# Designing a minibinder against spermatogenesis associated 6-like protein

A tryptophan sits on a strand of the target, just past a pair of prolines, at a site that also offers tyrosines and acidic side chains. The target is isoform 2 of spermatogenesis associated 6-like protein from Boreoeutheria, possibly a single domain of it, and the binder is a helical minibinder of 71 residues. Every structure and binding outcome here is computed, with nothing measured in the laboratory.

Target sequence: MPLEVVVELQIRAISCPGVFLPGKQDVYLGVYLMNQYLETNSFPSAFPIMIQESMRFEKVFESAVDPGAVVDLLESFLARFELIQLVPPVWDELAYYEENTRDFLFPEPKLTPSHPRRCREVLMKTALGFPGIAPKIEFSTRTAIRECVFLHRNRFLVDSKSWLL

Starting binder: QSFFDLDSYEQHMLLSLIRRMKRYFPYKGGDEEAYQEQLLDYARESLERNGRLDKFSDEQIRYAIRLVLNQ

The two are predicted to dock like this:
């Protein structure tokens, strides 16, 4: 039975107190999650970068038998933030954060993952020559796992049309 | 190596890079092959600046360019 994972990601800000980026070009955050890549709008290259954007990621797991199996599979998927400075037509990665998607969506230390909507902060890893301390990204996630009813309905509708033709 | 030998992140990252380059450097007609070679040069420069060029062959980048231009 296919199961769908839906993640709502709210990105608040990237802070880096006392750090001034030498480049004047705009920056944006690239987000890779569950084999999808989405970008924020561009912002001035000055900390704090007040993003305040939401993104939606969806993935269907065709062969998963239950939500626990889906959570186990998420460990094999990369979750990544990358802070990019636009130097058209090329670009520079200023900092990044990586984690497997299971731990990214269901962080452990203080609370159970039964309520995945938690505001958190993570330190990014910086590119060589970054002008100070590591930036910190503030975000929250809300995750739902549900039966994918539309796939069964669409399959039935296609079969019905075949009979009418 | 073919484009499909890249892992999923590498594939998506490369396609996103190419899409961004196309936005900033759109095709304006003329020699399509020269345009594609210019995109290859920009992609190689971007990857090199970020220490990632070793992960990609020119053949993989050219395939990604064709995918983006055919969308």
């Amino acid at each position: 039975m296919p199961l769908e994972v839906v993640v709502e990601l709210q990105i608040r800000a990237i802070s880096c107190p006392g750090v001034f980026l030498p480049g004047k070009q705009d920056v944006y955050l690239g987000v890779y999650l569950m084999n999808q890549y989405l970008e924020t709008n561009s912002f001035p290259s000055a900390f704090p970068i007040m993003i305040q954007e939401s993104m939606r990621f969806e993935k269907v797991f065709e062969s998963a038998v239950d939500p626990g199996a889906v959570v186990d599979l998420l460990e094999s998927f990369l979750a990544r933030f990358e802070l990019i400075q636009l130097v058209p037509p090329v670009w520079d990665e200023l900092a990044y954060y990586e984690e497997n998607t299971r731990d990214f969506l269901f962080p452990e230390p203080k609370l159970t993952p039964s309520h995945p909507r938690r505001c958190r902060e993570v330190l990014m890893k910086t590119a060589l020559g970054f002008p100070g301390i590591a930036p910190k990204i503030e975000f929250s996630t809300r995750t739902a796992i549900r039966e994918c009813v539309f796939l069964h309905r669409n399959r039935f509708l296609v079969d019905s049309k075949s009979w009418l033709l | 190596q073919s484009f499909f030998d890249l892992d999923s992140y590498e594939q998506h990252m490369l396609l996103s890079l190419i899409r961004r380059m196309k936005r900033y450097f759109p095709y304006k007609g003329g020699d399509e092959e020269a345009y594609q070679e210019q995109l290859l040069d920009y992609a190689r420069e971007s990857l090199e600046r970020n220490g990632r060029l070793d992960k990609f062959s020119d053949e993989q980048i050219r395939y990604a360019i064709r995918l983006v231009l055919n969308q």

At the outset, the binder's first helix runs across target Tyr32, Tyr37 and Tyr28, while its second lies against target Pro89 to Glu93, the stretch containing Trp91. Each variant is made from the best design so far and compared with it. All substitutions are in the binder.

## The two contacting helices

Q: Which better describes the p.Gln38Phe variant: a stronger predicted binder than the starting design, or a weaker one?

A: A weaker one. Neither side chain at this second-helix position keeps contact with the target. Binder Ser8 and His12 lose their hydrogen bonds to target Asn35, but local contacts do not explain why.

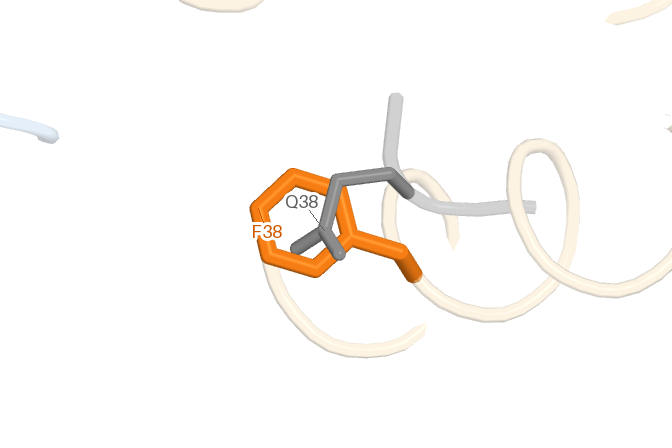
The site of p.Gln38Phe has no target residue near enough to draw; close-ups show old side chains in gray, new ones in orange and target residues in blue. Here and below, any dashes link polar atoms that lie close in one sampled model; only those that persist from model to model count as bonds in the text.

Q: Hypothetically, would p.Leu17Gln make this binder worse or better at binding the target?

A: Much better, the prediction says. Leucine, midway along the first helix, only packs on target Trp91. Glutamine keeps that contact and hydrogen bonds to target Tyr28, so its amide seems to suit a spot that is part aromatic, part polar. Binder Met13 and Met21 also settle against target Tyr37 and Trp91, respectively, although binder Arg52 loses its salt bridge to target Glu82. This becomes the best design so far.

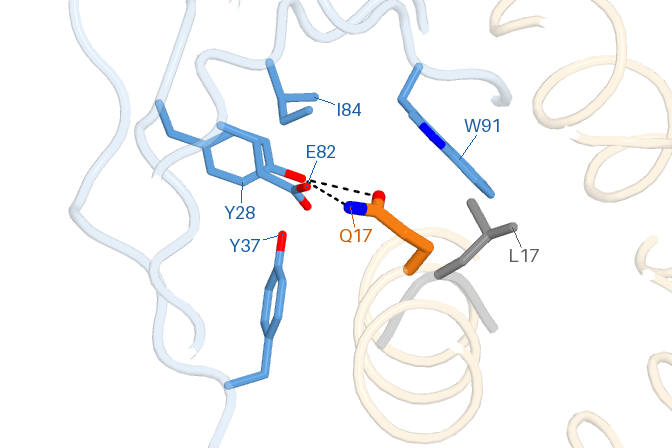
The p.Leu17Gln substitution is shown with target Tyr28, Tyr37 and Trp91.

Q: Is the p.Met21Ile variant a weaker or stronger predicted partner for the target?

A: Far weaker, it appears. Methionine, one turn along from binder Gln17, rests on target Trp91, whereas isoleucine meets target Pro89 instead. A shorter side chain that branches near the backbone probably fits this space less well.

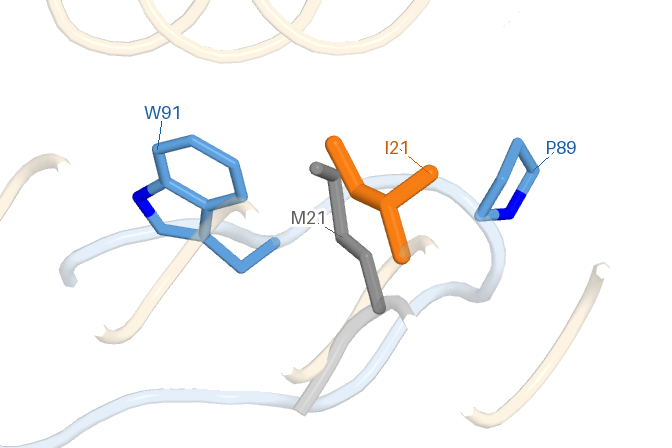
The p.Met21Ile substitution is shown with target Pro89 and Trp91.

## Facing the target's Tyr28 and Glu39

Q: Does predicted binding rise after p.Arg20Gln + p.Tyr42Lys + p.Ala43Lys + p.Arg49Gly?

A: No, it falls sharply, and no reliable bound arrangement emerges. The variant removes the salt bridges from binder Arg20 to target Glu39 and from binder Arg49 to target Asp92. It also puts lysines near target Pro89 and Trp91, and a flexible glycine in the second helix. Any of these could contribute.

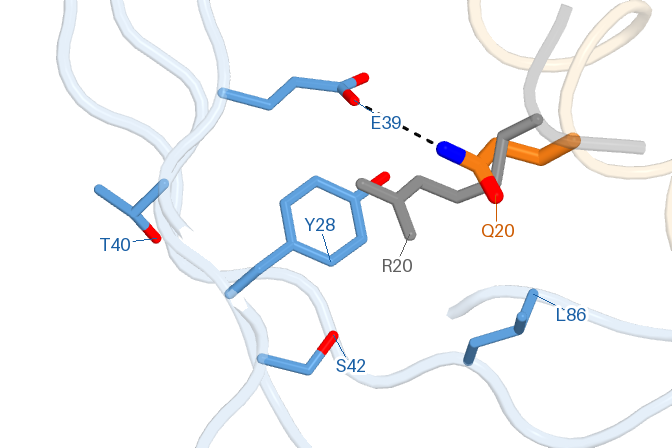
The p.Arg20Gln substitution is shown with target Tyr28, Glu39 and Leu86.

Q: Does p.Arg20His weaken the modelled interaction with the target?

A: No, it is essentially unaffected. Arginine lies against target Tyr28 and Leu86 and pairs with Glu39. Histidine keeps the packing and hydrogen bonds to Tyr28 and Glu39, suggesting that a polar ring can stand in for the salt bridge. The best design so far keeps Arg20.

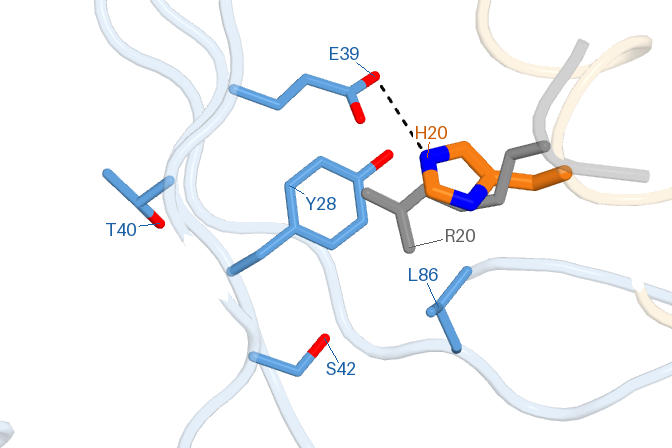
The p.Arg20His substitution is shown with target Tyr28, Glu39 and Leu86.

Q: Would the binder be expected to bind better or worse after p.Tyr9Arg + p.Arg20Tyr + p.Ser46Asp + p.Arg52Asn?

A: Much worse, and it docks differently. The new Arg9 takes over Arg20's place at target Tyr28, Glu39 and Leu86, while the new Tyr20 takes Tyr9's place at target Tyr32, Leu78 and Arg80. Binder position 46 leaves target Val90 and Trp91, and position 52 leaves target Glu93. Each patch seems to attract its familiar side chain, at the expense of the overall fit.

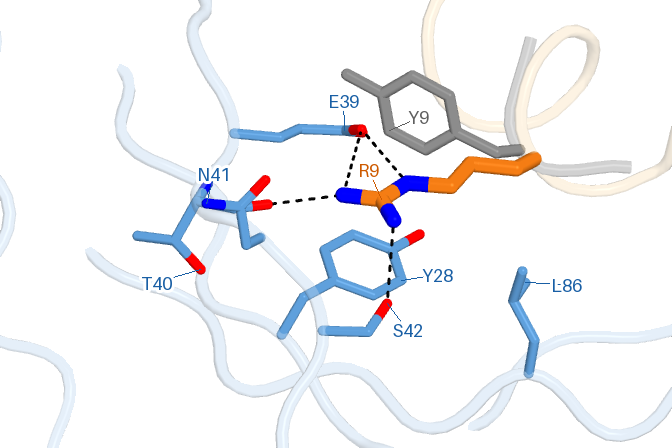
The p.Tyr9Arg substitution is shown with target Tyr28, Glu39 and Leu86, the old binder laid onto the new pose.

## The edges of the interface

Q: Is p.Ser8Val + p.His12Ser + p.Phe25Leu + p.Arg52Gln predicted to give a stronger binder or a weaker one?

A: A far weaker one. Early in the first helix, Val8 and Ser12 still touch target Asn35 and Tyr32, respectively, but the hydrogen bonds from these positions disappear. In the binder's loops, Leu25 loses the phenylalanine's contact with target Pro89, and neutral Gln52 only grazes target Glu93, which arginine held in a salt bridge. Their separate costs are unknown.

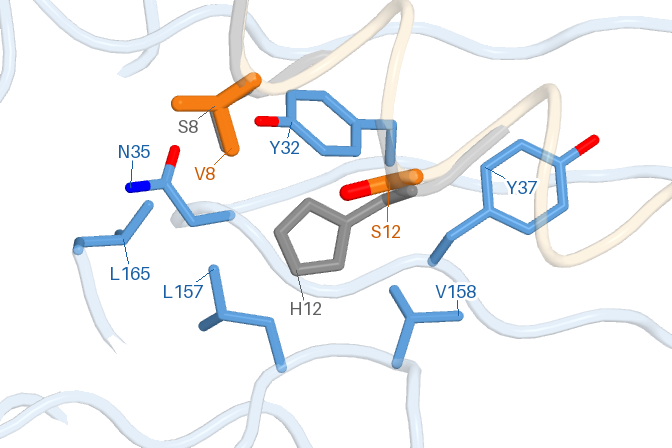
The p.His12Ser and p.Ser8Val substitutions are shown with target Tyr32, Asn35 and Tyr37.

Q: In the model, would p.Arg52Lys make binding worse or better?

A: Neither. Like arginine, lysine in this loop pairs with target Glu93 while sitting near the similarly charged target Arg80. Either positive side chain appears to serve, and the substitution is not kept here.

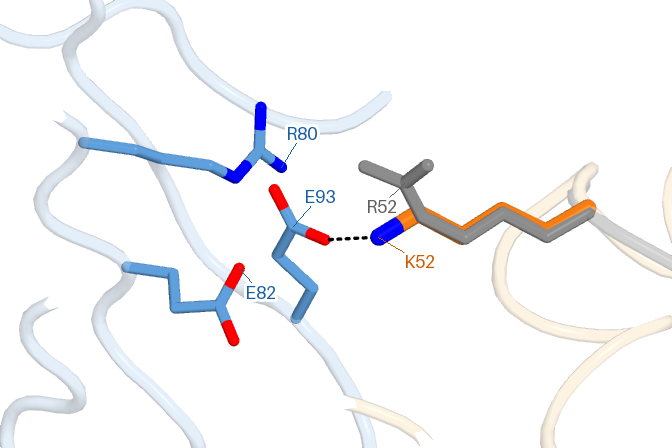
The p.Arg52Lys substitution is shown with target Arg80, Glu82 and Glu93.

Q: Is the p.Ser8Asp + p.His12Ala + p.Tyr24Glu + p.Arg52Lys variant a weaker or stronger predicted partner?

A: Stronger, it appears. Binder Asp8 rests on target Asn35 and Ala12 on target Tyr32, without the earlier hydrogen bonds. Glu24, late in the first helix, keeps the tyrosine's contact with target Leu86 but not Pro88, and Lys52 preserves the bridge to target Glu93. These sparser contacts do not explain the gain, and p.Arg52Lys made little difference alone. All four substitutions pass into the best design so far.

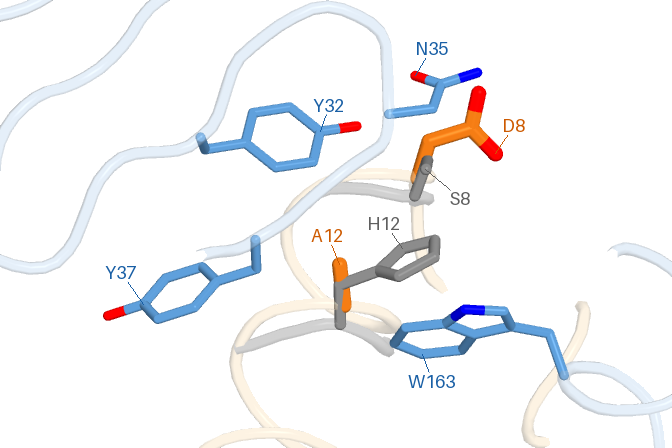
The p.His12Ala and p.Ser8Asp substitutions are shown with target Tyr32, Asn35 and Tyr37.

## Around the target's Pro89 and Trp91

Q: On this new background, does predicted binding rise after p.Met21Ile?

A: No, it falls. This time isoleucine does reach target Trp91, but binder Gln17 loses its hydrogen bond to target Tyr28, and binder Met13 leaves target Tyr37. Touching the tryptophan is evidently not enough; methionine may also help seat the rest of the first helix.

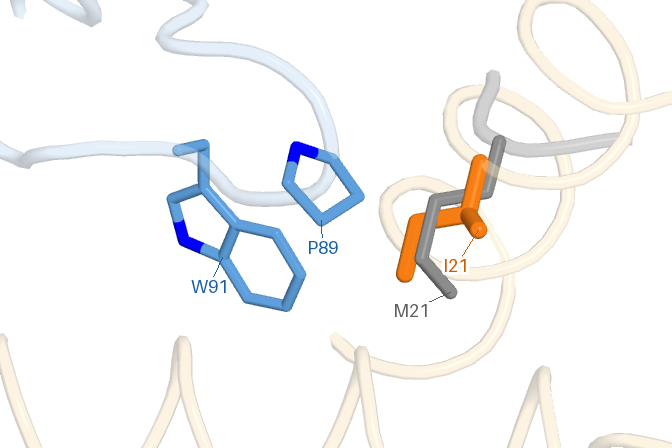
The p.Met21Ile substitution is shown on this background with target Pro89 and Trp91.

Q: Does p.Gln17Tyr + p.Glu45Thr + p.Ser46Leu + p.Arg49Asn weaken the predicted interaction?

A: Yes, severely, and the binder cannot be placed with confidence. Binder Gln17 and Ser46 both touched target Trp91, with serine bonding to its backbone, so larger replacements may crowd it. Binder Glu45 and Arg49 lay against target Val90, and asparagine cannot reproduce Arg49's salt bridge to target Asp92. No one substitution can be blamed.

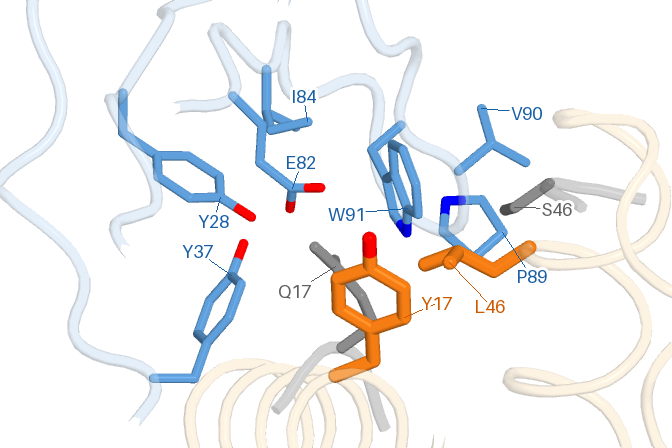
The p.Gln17Tyr and p.Ser46Leu substitutions are shown with target Tyr28, Val90 and Trp91.

Q: Would the binder be expected to bind better or worse after p.Tyr42Asn?

A: Neither; it should be similar. Asparagine at this second-helix position meets target Pro89 as tyrosine does, so the aromatic ring seems dispensable. The best design so far retains Tyr42.

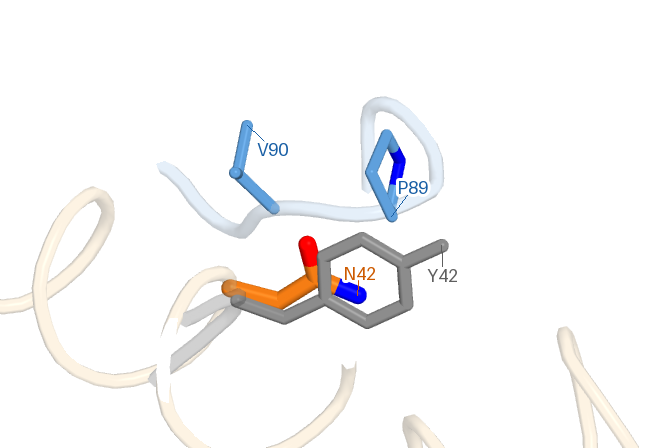
The p.Tyr42Asn substitution is shown with target Pro89 and Val90.

## Along the first helix

Q: Which better describes p.Asp8Glu + p.Tyr9Asn + p.Arg49Lys + p.Lys52Arg: stronger predicted binding, or weaker?

A: Far weaker, with the binder shifted. Binder Tyr9 spanned target Tyr32, Leu78, Arg80 and Glu82, its ring packing while its hydroxyl offered hydrogen bonds. The smaller Asn9 turns to the backbone of target Ser76 and Leu78, and Glu8 only brushes target Asn35 and Phe77. Further along, binder Ser16 and Gln17 lose their bonds to target Glu39 and Tyr28. Positions 49 and 52 keep their salt bridges, so losing the tyrosine is the likeliest cause, though it is not tested alone.

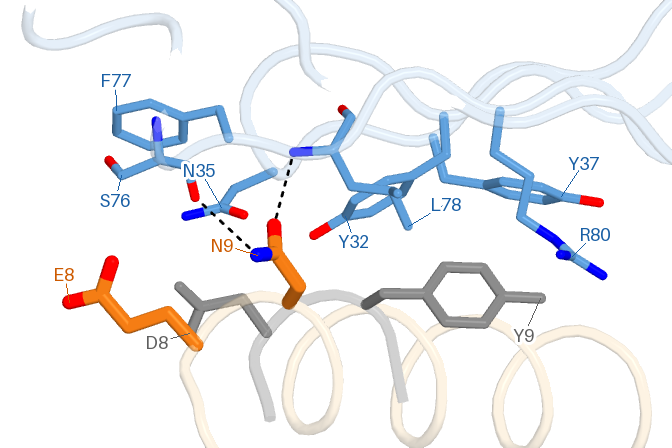
The p.Tyr9Asn and p.Asp8Glu substitutions are shown with target Tyr32, Asn35, Ser76 and Leu78.

Q: Hypothetically, would p.Asp8Ile + p.Arg19Gln + p.Glu24Tyr + p.Lys52Ser make binding worse or better?

A: Much worse by prediction, with no dependable model of the complex. Serine cannot supply Lys52's charge to target Glu93, and isoleucine puts a greasy group where Asp8 met the polar target Asn35. Binder Arg19 had no lasting contact, and Tyr24 restores the starting residue beside target Leu86. The cause remains unresolved.

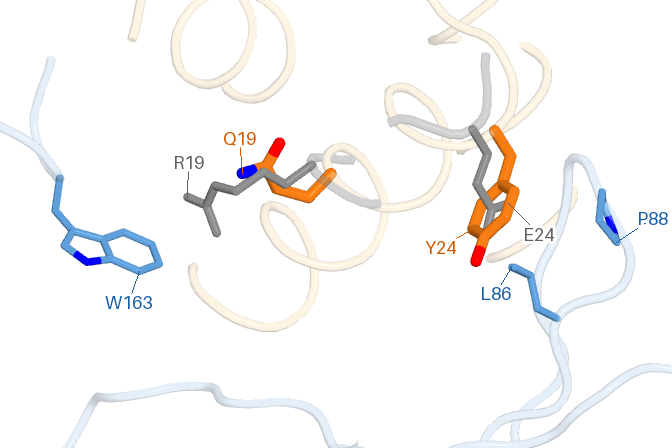
The p.Glu24Tyr and p.Arg19Gln substitutions are shown with target Leu86 and Pro88, the variant laid onto the earlier design's pose.

Q: Is the p.Tyr9Val + p.Gln17Tyr + p.Arg20Pro + p.Lys52Gln variant a weaker or stronger predicted partner?

A: Far weaker, and its position on the target is uncertain. Valine lacks Tyr9's ring and hydroxyl, Gln17's amide beside target Tyr28 is gone, and the charges facing target Glu39 and Glu93 are removed. Proline may also distort the first helix. These effects cannot be separated.

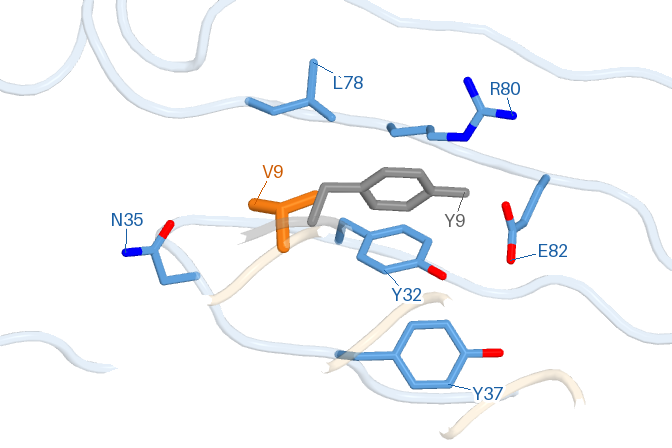
The p.Tyr9Val substitution is shown with target Tyr32, Leu78, Arg80 and Glu82.

Q: Does predicted binding rise after p.Gln17Arg + p.Arg23Glu + p.Tyr42Asn + p.Leu67Glu?

A: No, it stays flat. Binder Arg17 gives up the bond to target Tyr28 but packs on target Ile84 and Trp91 and reaches the acidic Glu82 and Glu93. Meanwhile, binder positions 23 and 49 lose their salt bridges to target Glu39 and Asp92. Asn42 still meets target Pro89, and position 67, in the third helix, stays clear of the target. Gains and losses may cancel, and none of these substitutions is kept.

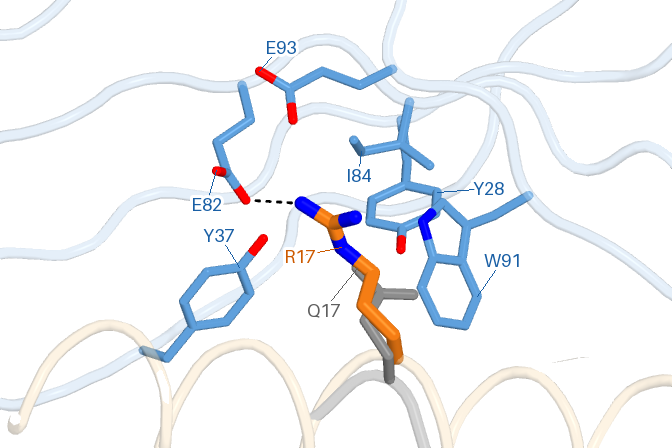
The p.Gln17Arg substitution is shown with target Tyr28, Glu82, Trp91 and Glu93.

## The second helix and the Trp91 strand

Q: Does p.Asn50Lys weaken the modelled interaction?

A: Yes. Asparagine hydrogen bonds to the backbone of target Trp91 and Glu93. Lysine trades those bonds for a salt bridge to Glu93, which binder Lys52 then loses, and brings its charge near target Arg80. The bridge merely changes hands, so the lost backbone bonds probably account for the decline.

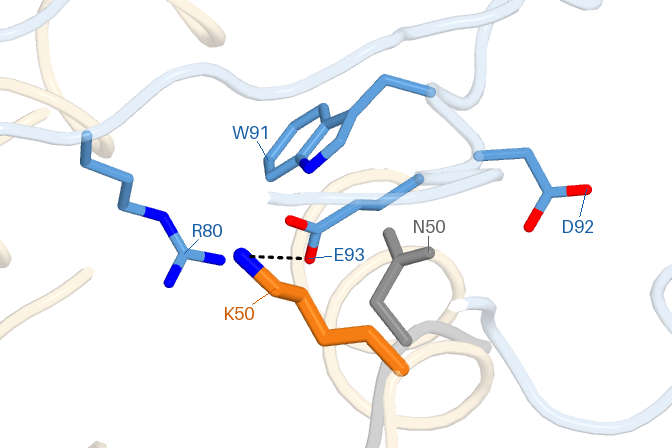
The p.Asn50Lys substitution is shown with target Arg80, Trp91 and Glu93.

Q: Would the binder be expected to bind better or worse after p.Ala43Thr?

A: Neither; it should be similar. Both side chains only skim target Trp91, suggesting room for a slightly larger residue. Binder Leu47 loses contact with Trp91, and binder Glu24 with target Leu86, at no clear cost. Ala43 stays.

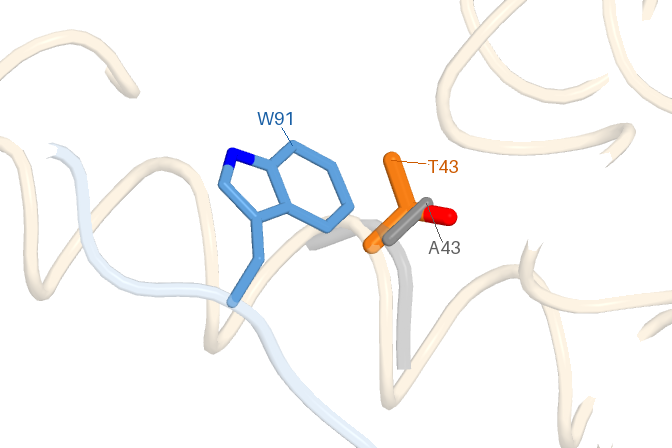
The p.Ala43Thr substitution is shown with target Trp91.

Q: Is p.Leu47Lys predicted to give a stronger binder or a weaker one?

A: A far weaker one. Leucine packs on target Trp91, while lysine makes no lasting target contact, and binder Glu24 and Phe25 leave target Leu86 and Pro89. Since Leu47's contact with Trp91 lapses harmlessly with p.Ala43Thr, that loss alone is an unlikely explanation. A charge here may instead disturb how the binder's helices pack together.

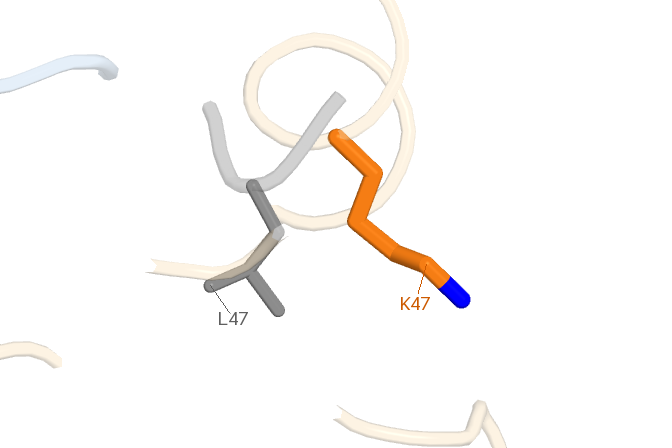
The p.Leu47Lys substitution is shown with the old binder laid onto the new pose and no target residue near enough to draw.

## What this surface asks of a binder

The best design overall carries p.Ser8Asp + p.His12Ala + p.Leu17Gln + p.Tyr24Glu + p.Arg52Lys. Its interface is modelled with confidence, and it is predicted to bind far better than the starting design.

Final binder: QSFFDLDDYEQAMLLSQIRRMKREFPYKGGDEEAYQEQLLDYARESLERNGKLDKFSDEQIRYAIRLVLNQ

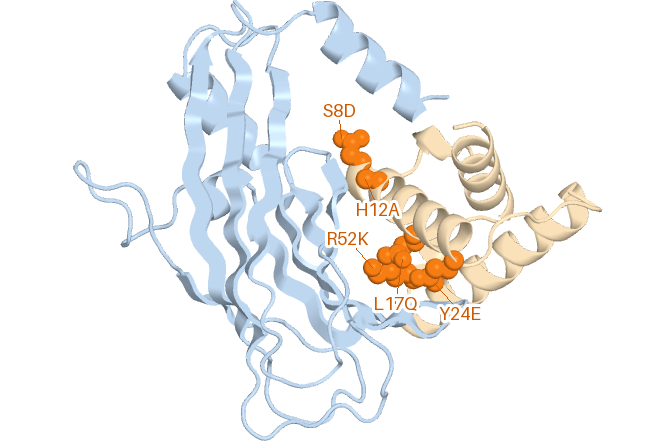
The final complex shows the target in pale blue, the binder in pale orange and side chains that differ from the start as orange spheres.

The predictions favor surrounding target Trp91 with both packing and hydrogen bonds. That means methionine at binder position 21, leucine at 47, and Ser46 and Asn50 bonding to the target's backbone. Position 17 favors a long polar side chain: glutamine clearly beats leucine, and arginine is tolerated in one combination.

Elsewhere, the models favor arginine or histidine at binder position 20, facing target Tyr28 and Glu39. They also appear to favor tyrosine at 9, against target Tyr32, Leu78, Arg80 and Glu82, and a positive charge at 52, beside target Glu93, although these are only removed alongside other changes. Positions 42 and 43 tolerate asparagine and threonine, respectively, and the starting hydrogen bonds from positions 8 and 12 seem optional.

The predictions argue against isoleucine at 21, lysine at 47 or 50, phenylalanine at 38, and replacing several of the main contact residues at once.